Target, a 3-keto-disaccharide hydrolase domain-containing protein from Planctomycetia: MRTLLCFAAFALPSYVSAADADGFTPLFDGKTLDGWTFIVKPDKEGKKADPKTTWSVADGTIRCTGKPNGYMVTKNEFSDYVLRVKWRFPADGKGGNTGVLLHVQDEKYWPTSIEAQLLTGRAGDIFLTNPPDAKLDVDKSRQNPKLERQFFRLETKEPVEKKLGEWNEYEITCKGGDITLVINGVKVNEGKNGNLTKGRIALQSEGAEVHFKDVLVKKLK

Starting design, a 67-residue minibinder: KKTFAEKFLEELNKVSEKDVKKILKKNVVDYKGKSAKEVAKKLAEEDGEDGQSPQLPYIYTELLDAR

Computed backbone of the complex, before any changes:
Amino acid sequence: MRTLLCFAAFALPSYVSAADADGFTPLFDGKTLDGWTFIVKPDKEGKKADPKTTWSVADGTIRCTGKPNGYMVTKNEFSDYVLRVKWRFPADGKGGNTGVLLHVQDEKYWPTSIEAQLLTGRAGDIFLTNPPDAKLDVDKSRQNPKLERQFFRLETKEPVEKKLGEWNEYEITCKGGDITLVINGVKVNEGKNGNLTKGRIALQSEGAEVHFKDVLVKKLK
Amino acid sequence: KKTFAEKFLEELNKVSEKDVKKILKKNVVDYKGKSAKEVAKKLAEEDGEDGQSPQLPYIYTELLDAR
């Protein structure tokens, strides 16, 4: 009589994303928003909408409705890194406003941070959120004399943004308080000697439907 | 010292409804048949004091140019 031993498989509860050949690991797994926290602007009565009103996942893509205003932010902090984020505005829309917030310091509605701007037609500007708590040295000729916390992107011969509905890529290098912005392979901005050298990374909701995918980080050393 | 919202509203008052419509369209702000100046006023009142809303700086700069 042969005794069959049933093997009890222990399901391991974790799934770990390995770095790719170039050292990038996903901040977004393509399926869930695990690893992110949500900040929602309260209404006039102090109530906060369910984050699922604004943020969802479909077809490997983060879907932002643009309402209410707020952001989704990583649970973990990062210091020296290269960040890649793909974004698009819907083809049948008019574009809009969003941003990548770097070195996020707190969970206030618009937190102390440095913003890599994504407004349709203006992607690549830098904003300081809550200066002087956020500081960055940018070429003075690109500082807006009418609003000192805004730094214009470099002018380019051709537009750097793709058409509505097409995917764009931001590549953002943060190192020792220095920040470099690259859009679709074109360097569009840089700043040096920032006082913020680490923090969380956020994606902004500010009025427009926008989609994100391929949110990847490579830690520098 | 004036807040950004106070500066914004001051400049908004100097600009015509027609020009504010052009500014809001350029910056992808939909006013949905409402007054463009009232929509811009509401944006500044809701976001101009807490923060550092990135949208308002673009509108503000163009208000200064249009006055």

The target site has a floor of strands carrying E115, Q117, D125 and F127. The surrounding loops supply W110, E206 and many basic residues, including K41, R122, K146 and R149. The binder approaches mainly with its fourth helix and nearby loops.

Every structure and binding outcome here comes from prediction, and nothing has been measured. Swaps are always in the binder, and each candidate is compared with the parent, the best design so far.

## Candidate 1: positions 55 and 64

It would seem that Q to V at position 55, with L to I at position 64, leaves predicted affinity higher. Both sit in helix 4. Q55 only grazes target N97 and E206, whereas V55 hydrogen-bonds to E206 through its backbone. I64 rests against target K146, as L64 does. A compact valine may let the backbone settle closer, though neither swap is tested alone. This candidate becomes the parent.

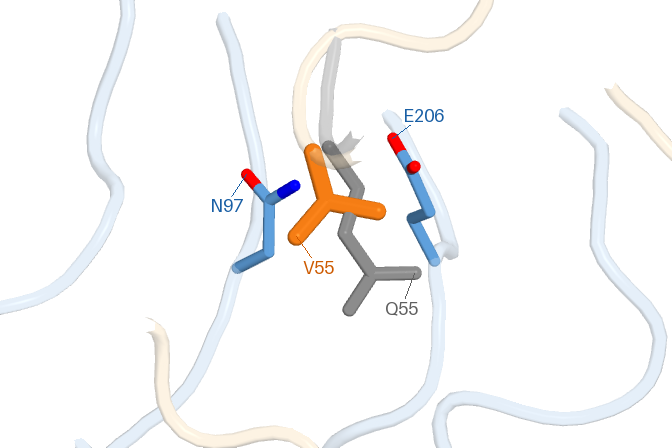
Q to V at position 55 beside target N97 and E206, with the old side chain gray, the new one orange and target residues blue. Here and below, any dashes link polar atoms that lie close in one sampled model; the description keeps to bonds found in a majority of the models.

## Candidate 2: positions 60 and 64

Relative to the parent, Y to F at position 60 and I to V at position 64 make the modelled interaction weaker. F60 leans on target K146, which Y60 hardly reaches, and V64 stays against it too. Further up helix 4, binder P54 loses touch with target E115. The smaller valine may cover the lysine's hydrocarbon stem less well, but the contacts do not settle the cause.

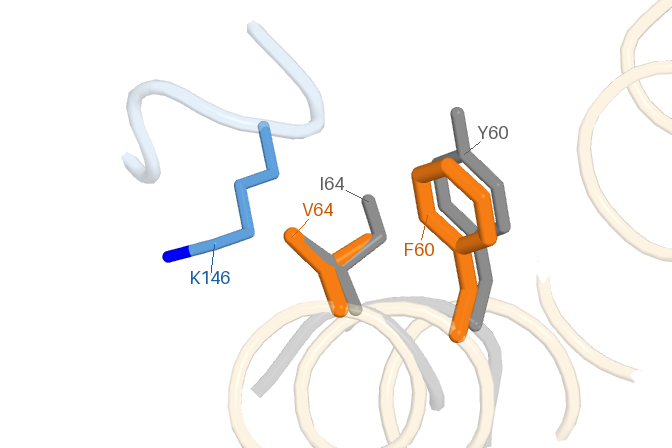
Y to F at position 60 and I to V at position 64, near target K146.

## Candidate 3: positions 27, 55 and 61

The predicted outcome for N to G at position 27, V to M at position 55 and T to N at position 61 is a large loss. No reliable bound arrangement emerges. In the parent, N27 in helix 2 hydrogen-bonds to target R122, the V55 backbone to E206, and T61 to N144. Glycine cannot make the side-chain bond, and asparagine suits helices poorly, but the blame cannot be divided.

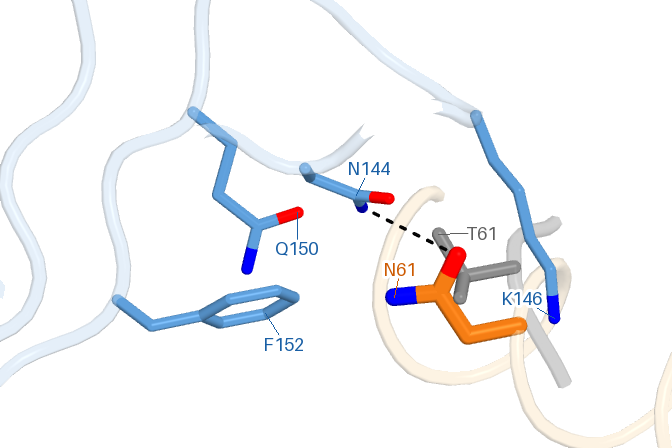
T to N at position 61, with target N144, K146, Q150 and F152.

## Candidate 4: position 62

The computed effect of E to Q at position 62 is a reduction in binding. E62, in helix 4, forms a salt bridge with target R122, while the uncharged glutamine finds no lasting partner. Binder N27 also loses its bond to R122, and binder Q52 its bond to the target N130 backbone. In this parent, the charge appears to help hold a wider network together.

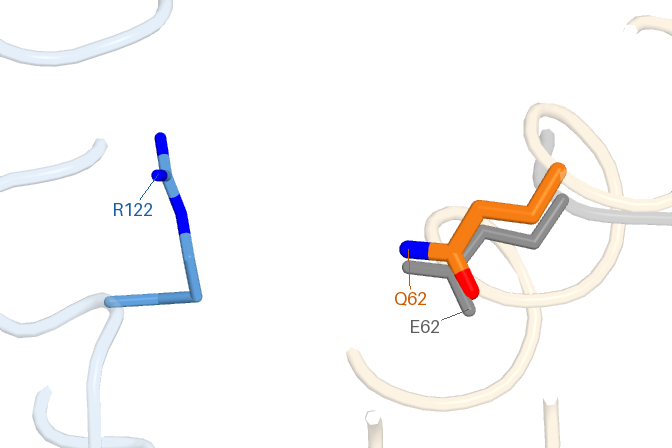
E to Q at position 62, beside target R122.

## Candidate 5: positions 28, 62 and 64

For V to G at position 28, E to Q at position 62 and I to V at position 64, the prediction is strongly unfavorable. The complex cannot be placed with confidence. The parent's V28, in a loop, lies against target K94, G95 and G96, where glycines leave backbone exposed for close packing. Removing that valine plausibly adds to the damage, although the other swaps have each appeared in a losing candidate.

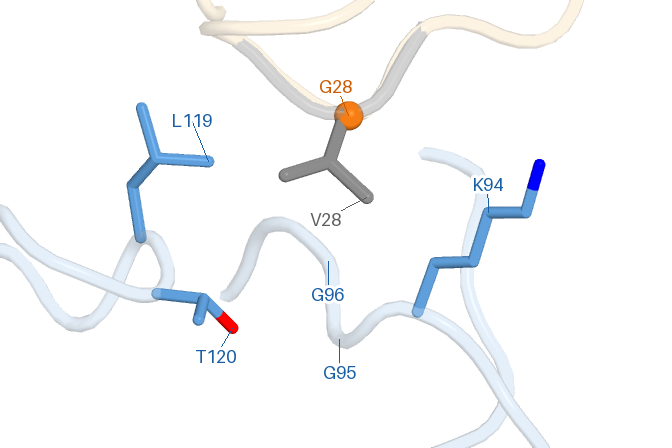
V to G at position 28, laid onto the parent's pose near target K94, G95, G96, L119 and T120.

## Candidate 6: positions 47 and 54

Predicted binding after D to G at position 47 and P to A at position 54 is on par with the parent's. Glycine gives up the helix 3 aspartate's salt bridge to target K41 and hydrogen bond to Y109. In helix 4, A54 touches target F127, where proline touches E115 and E206. The salt bridge looks dispensable, unless the alanine compensates. The parent stays.

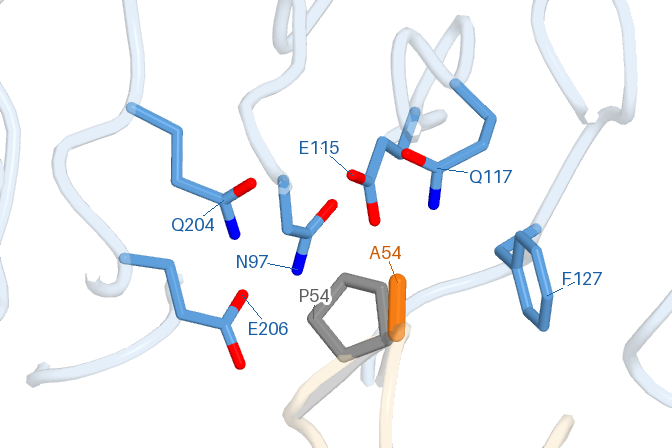
P to A at position 54, among target N97, E115, Q117, F127, Q204 and E206.

## Candidate 7: position 35

It would seem that S to T at position 35 leaves predicted affinity where it was. Neither residue keeps any contact with the target from this loop, so the extra methyl group probably has little to act on.

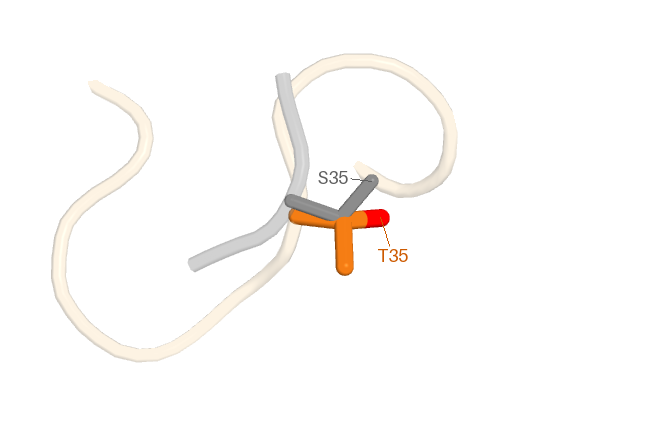
S to T at position 35, with no target residue close enough to draw.

## Candidate 8: positions 28 and 58

V to N at position 28, with Y to N at position 58, makes the modelled interaction far weaker. No trustworthy pose remains. The parent's Y58 reaches from helix 4 across target Q117, L119, R122, D125 and F127, and hydrogen-bonds to D125. A short, polar asparagine is unlikely to replace that ring, and V28 is lost from the target's glycine loop at the same time.

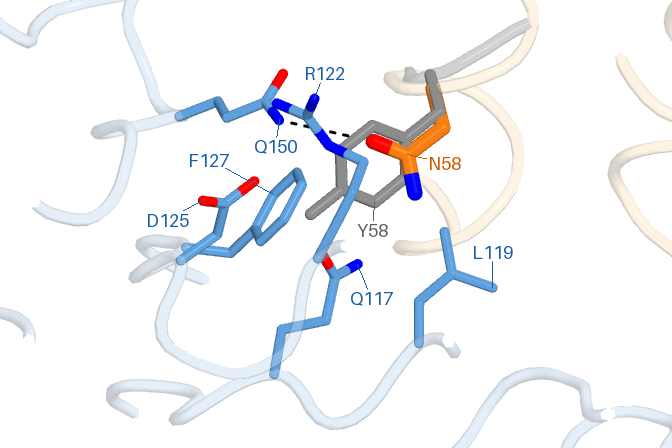
Y to N at position 58, with target Q117, L119, R122, D125, F127 and Q150.

## Candidate 9: position 58

The computed outcome for Y to L at position 58 is a loss. Leucine still meets target R122 and F127, but abandons Q117, L119 and the bond to D125. Binder N27 also lets go of R122. This single swap suggests that hydrophobicity is not enough: the site favors tyrosine's broad ring and its hydroxyl.

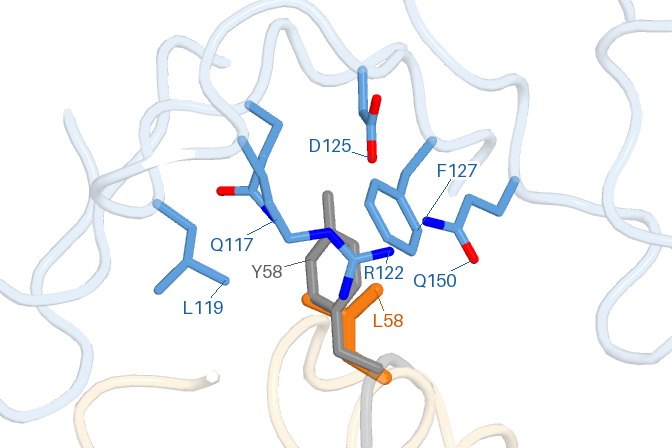
Y to L at position 58, with target Q117, L119, R122, D125, F127 and Q150.

## Candidate 10: positions 26, 60 and 62

The predicted effect of K to Q at position 26, Y to A at position 60 and E to K at position 62 is a sharp reduction in binding. The binder has no dependable placement. Glutamine removes a positive charge that helix 2 holds near target R122, but lysine puts one where that arginine's acidic partner was. Repulsion is a reasonable suspect, though losing the Y60 ring may also matter.

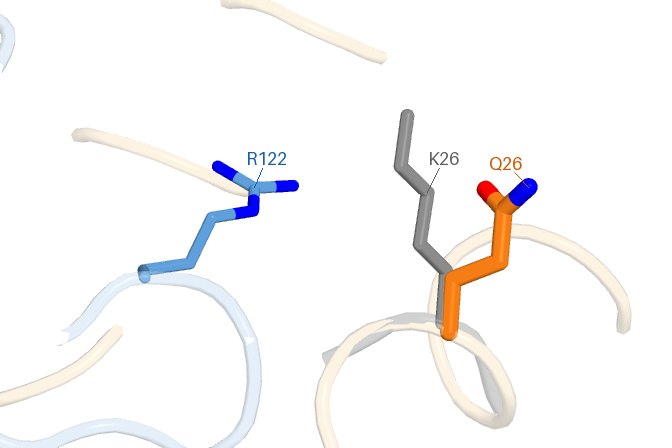
K to Q at position 26, laid onto the parent's pose beside target R122.

## Candidate 11: position 57

For P to N at position 57, the binding prediction is favorable. Asparagine keeps proline's packing against target F127 and L147 and adds a hydrogen bond to R149, which proline's side chain cannot make. Helix 4 also adjusts: P54 moves from target E115 to F127, Y58 gains Q150, and T61 loses its bond to N144. The benefit may come from the new bond, the reseating or both. This candidate becomes the parent.

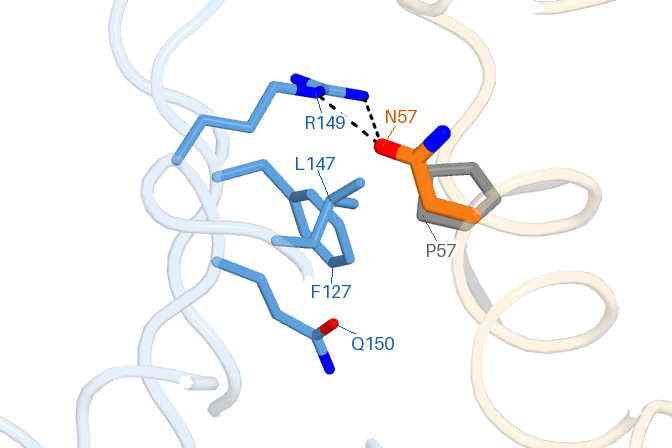
P to N at position 57, with target F127, L147, R149 and Q150.

## Candidate 12: position 52

Modelled binding after Q to N at position 52 matches the parent's. The shorter amide keeps this loop against target W110 and N130, reaches T129, and makes side-chain hydrogen bonds to N130 and R149. Meanwhile binder N57 loses its own bond to R149, so gains and losses may cancel. Q52 is retained.

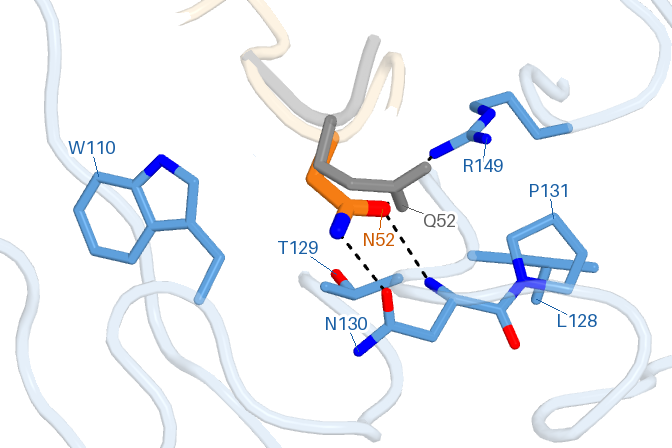
Q to N at position 52, with target W110, L128, T129, N130, P131 and R149.

## Candidate 13: positions 47 and 54

It would seem that D to M at position 47 and P to F at position 54 leave predicted affinity much lower. No convincing complex forms. Methionine cannot reproduce the aspartate's polar contacts with target K41, N69 and Y109, but glycine was tolerated here in candidate 6. Bulk is therefore a likelier problem, perhaps where phenylalanine replaces the compact proline against target F127.

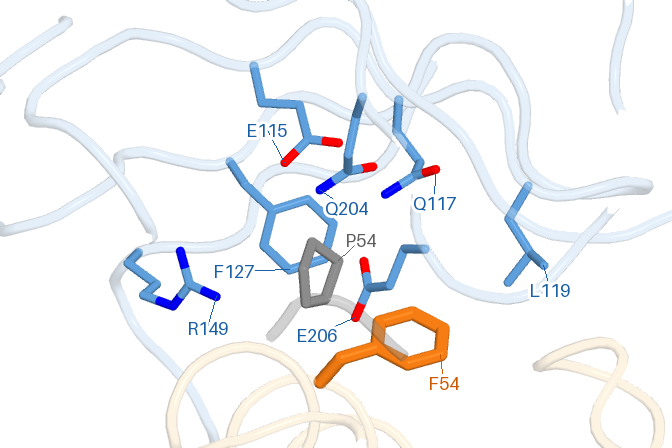
P to F at position 54, laid onto the parent's pose among target E115, Q117, L119, F127, R149, Q204 and E206.

## Candidate 14: position 62

Relative to the present parent, E to Q at position 62 makes the predicted interaction neither stronger nor weaker. As in candidate 4, binder positions 62 and 27 both release target R122. This time binder Q52 gains packing with target R149, V55 with E206, and T61 recovers its bond to N144. With N57 present, these contacts may offset the loss, so a salt bridge's worth depends on its setting. E62 stays.

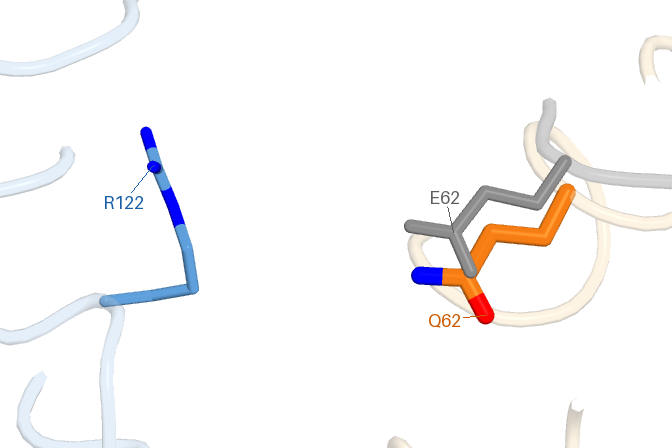
E to Q at position 62, next to target R122.

## Candidate 15: positions 25, 49 and 63

The predicted outcome for K to E at position 25, E to P at position 49 and L to M at position 63 is a gain. These sit in helix 2, a loop and helix 4, and none holds a target contact before or after. Elsewhere, binder T61 regains its bond to target N144 but leaves K146, and binder D47 loses its salt bridge to target K41. The contacts do not explain the gain, though proline might stiffen the loop. All three swaps pass into the new parent.

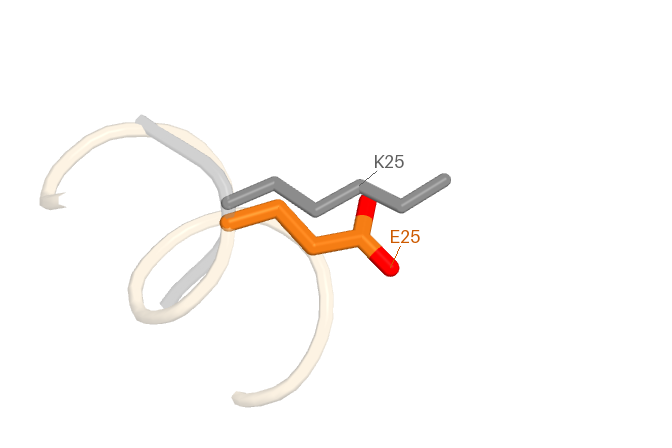
K to E at position 25, with no target residue near enough to draw.

## Candidate 16: positions 26, 46 and 53

The computed effect of K to M at position 26, E to L at position 46 and S to Q at position 53 is a steep reduction in binding. M26 removes the like charge near target R122, but L46, in helix 3, loses a backbone bond to target K41. The loop residue S53 nestles against target W110 and bonds to E206, whereas Q53 merely brushes them. Binder Q52 and V55 lose packing too, suggesting that the longer side chain unseats this stretch, though it is not tested alone.

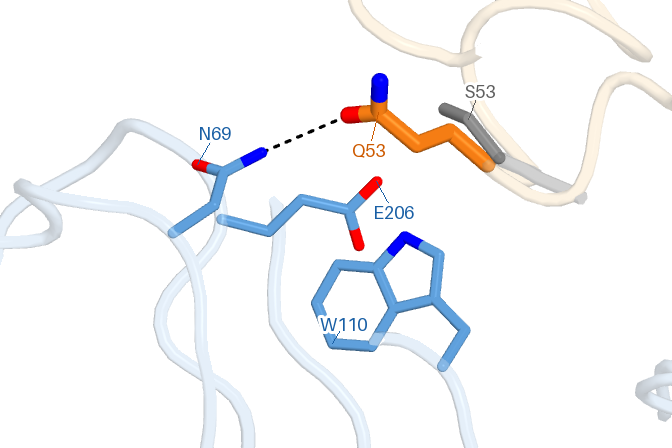
S to Q at position 53, with target N69, W110 and E206.

## Candidate 17: positions 26 and 54

For K to W at position 26 and P to H at position 54, the binding prediction is strongly unfavorable. W26 scarcely reaches target R122. H54 keeps target F127, gives up W110 and gains hydrogen bonds to E115 and R149. However, binder Q52 loses its backbone bond and packing with target N130, and binder V55 leaves target N97. As in candidate 13, a large ring at 54 may displace its neighbors, although W26 could share responsibility.

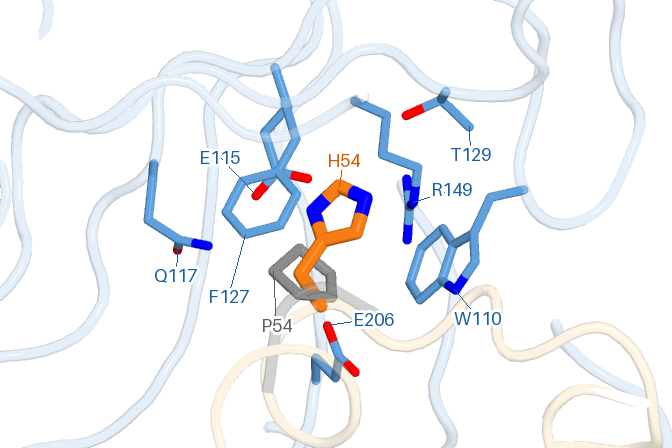
P to H at position 54, among target W110, E115, Q117, F127, T129, R149 and E206.

## The best design

Candidate 15 is the best overall: KKTFAEKFLEELNKVSEKDVKKILEKNVVDYKGKSAKEVAKKLAEEDGPDGQSPVLNYIYTEMIDAR

It carries E25, P49, V55, N57, M63 and I64. Its modelled interface is confident, and it is predicted to bind far better than the start.

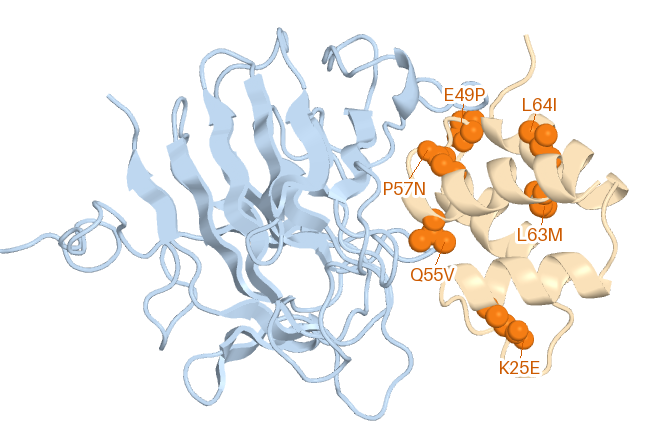
The final complex, with the target pale blue, the binder pale orange and side chains that differ from the start as orange spheres.

The predictions favor an interface built on binder helix 4. Position 58 wants tyrosine, spanning target L119, R122 and F127 and bonding to D125. Position 57 does better with asparagine than proline, packing on target F127 and L147 within reach of R149. Binder positions 53 to 55 appear to need compact residues near target W110, F127 and N97, and either amide serves at 52 beside target N130.

Around this core, the best design keeps valine at 28 against the target's glycine loop, threonine at 61 by target N144, and isoleucine at 64 with aspartate at 65 against target K146. Glutamate at 62 is the safer partner for target R122, though its value depends on the parent, while the salt bridge to target K41 seems optional.

The predictions argue against shrinking Y58. With less certainty, since these swaps come in groups, they also discourage bulk at 53 or 54, loss of V28 and a positive charge at 62. New hydrogen bonds appear to offer little when neighboring residues lose their fit.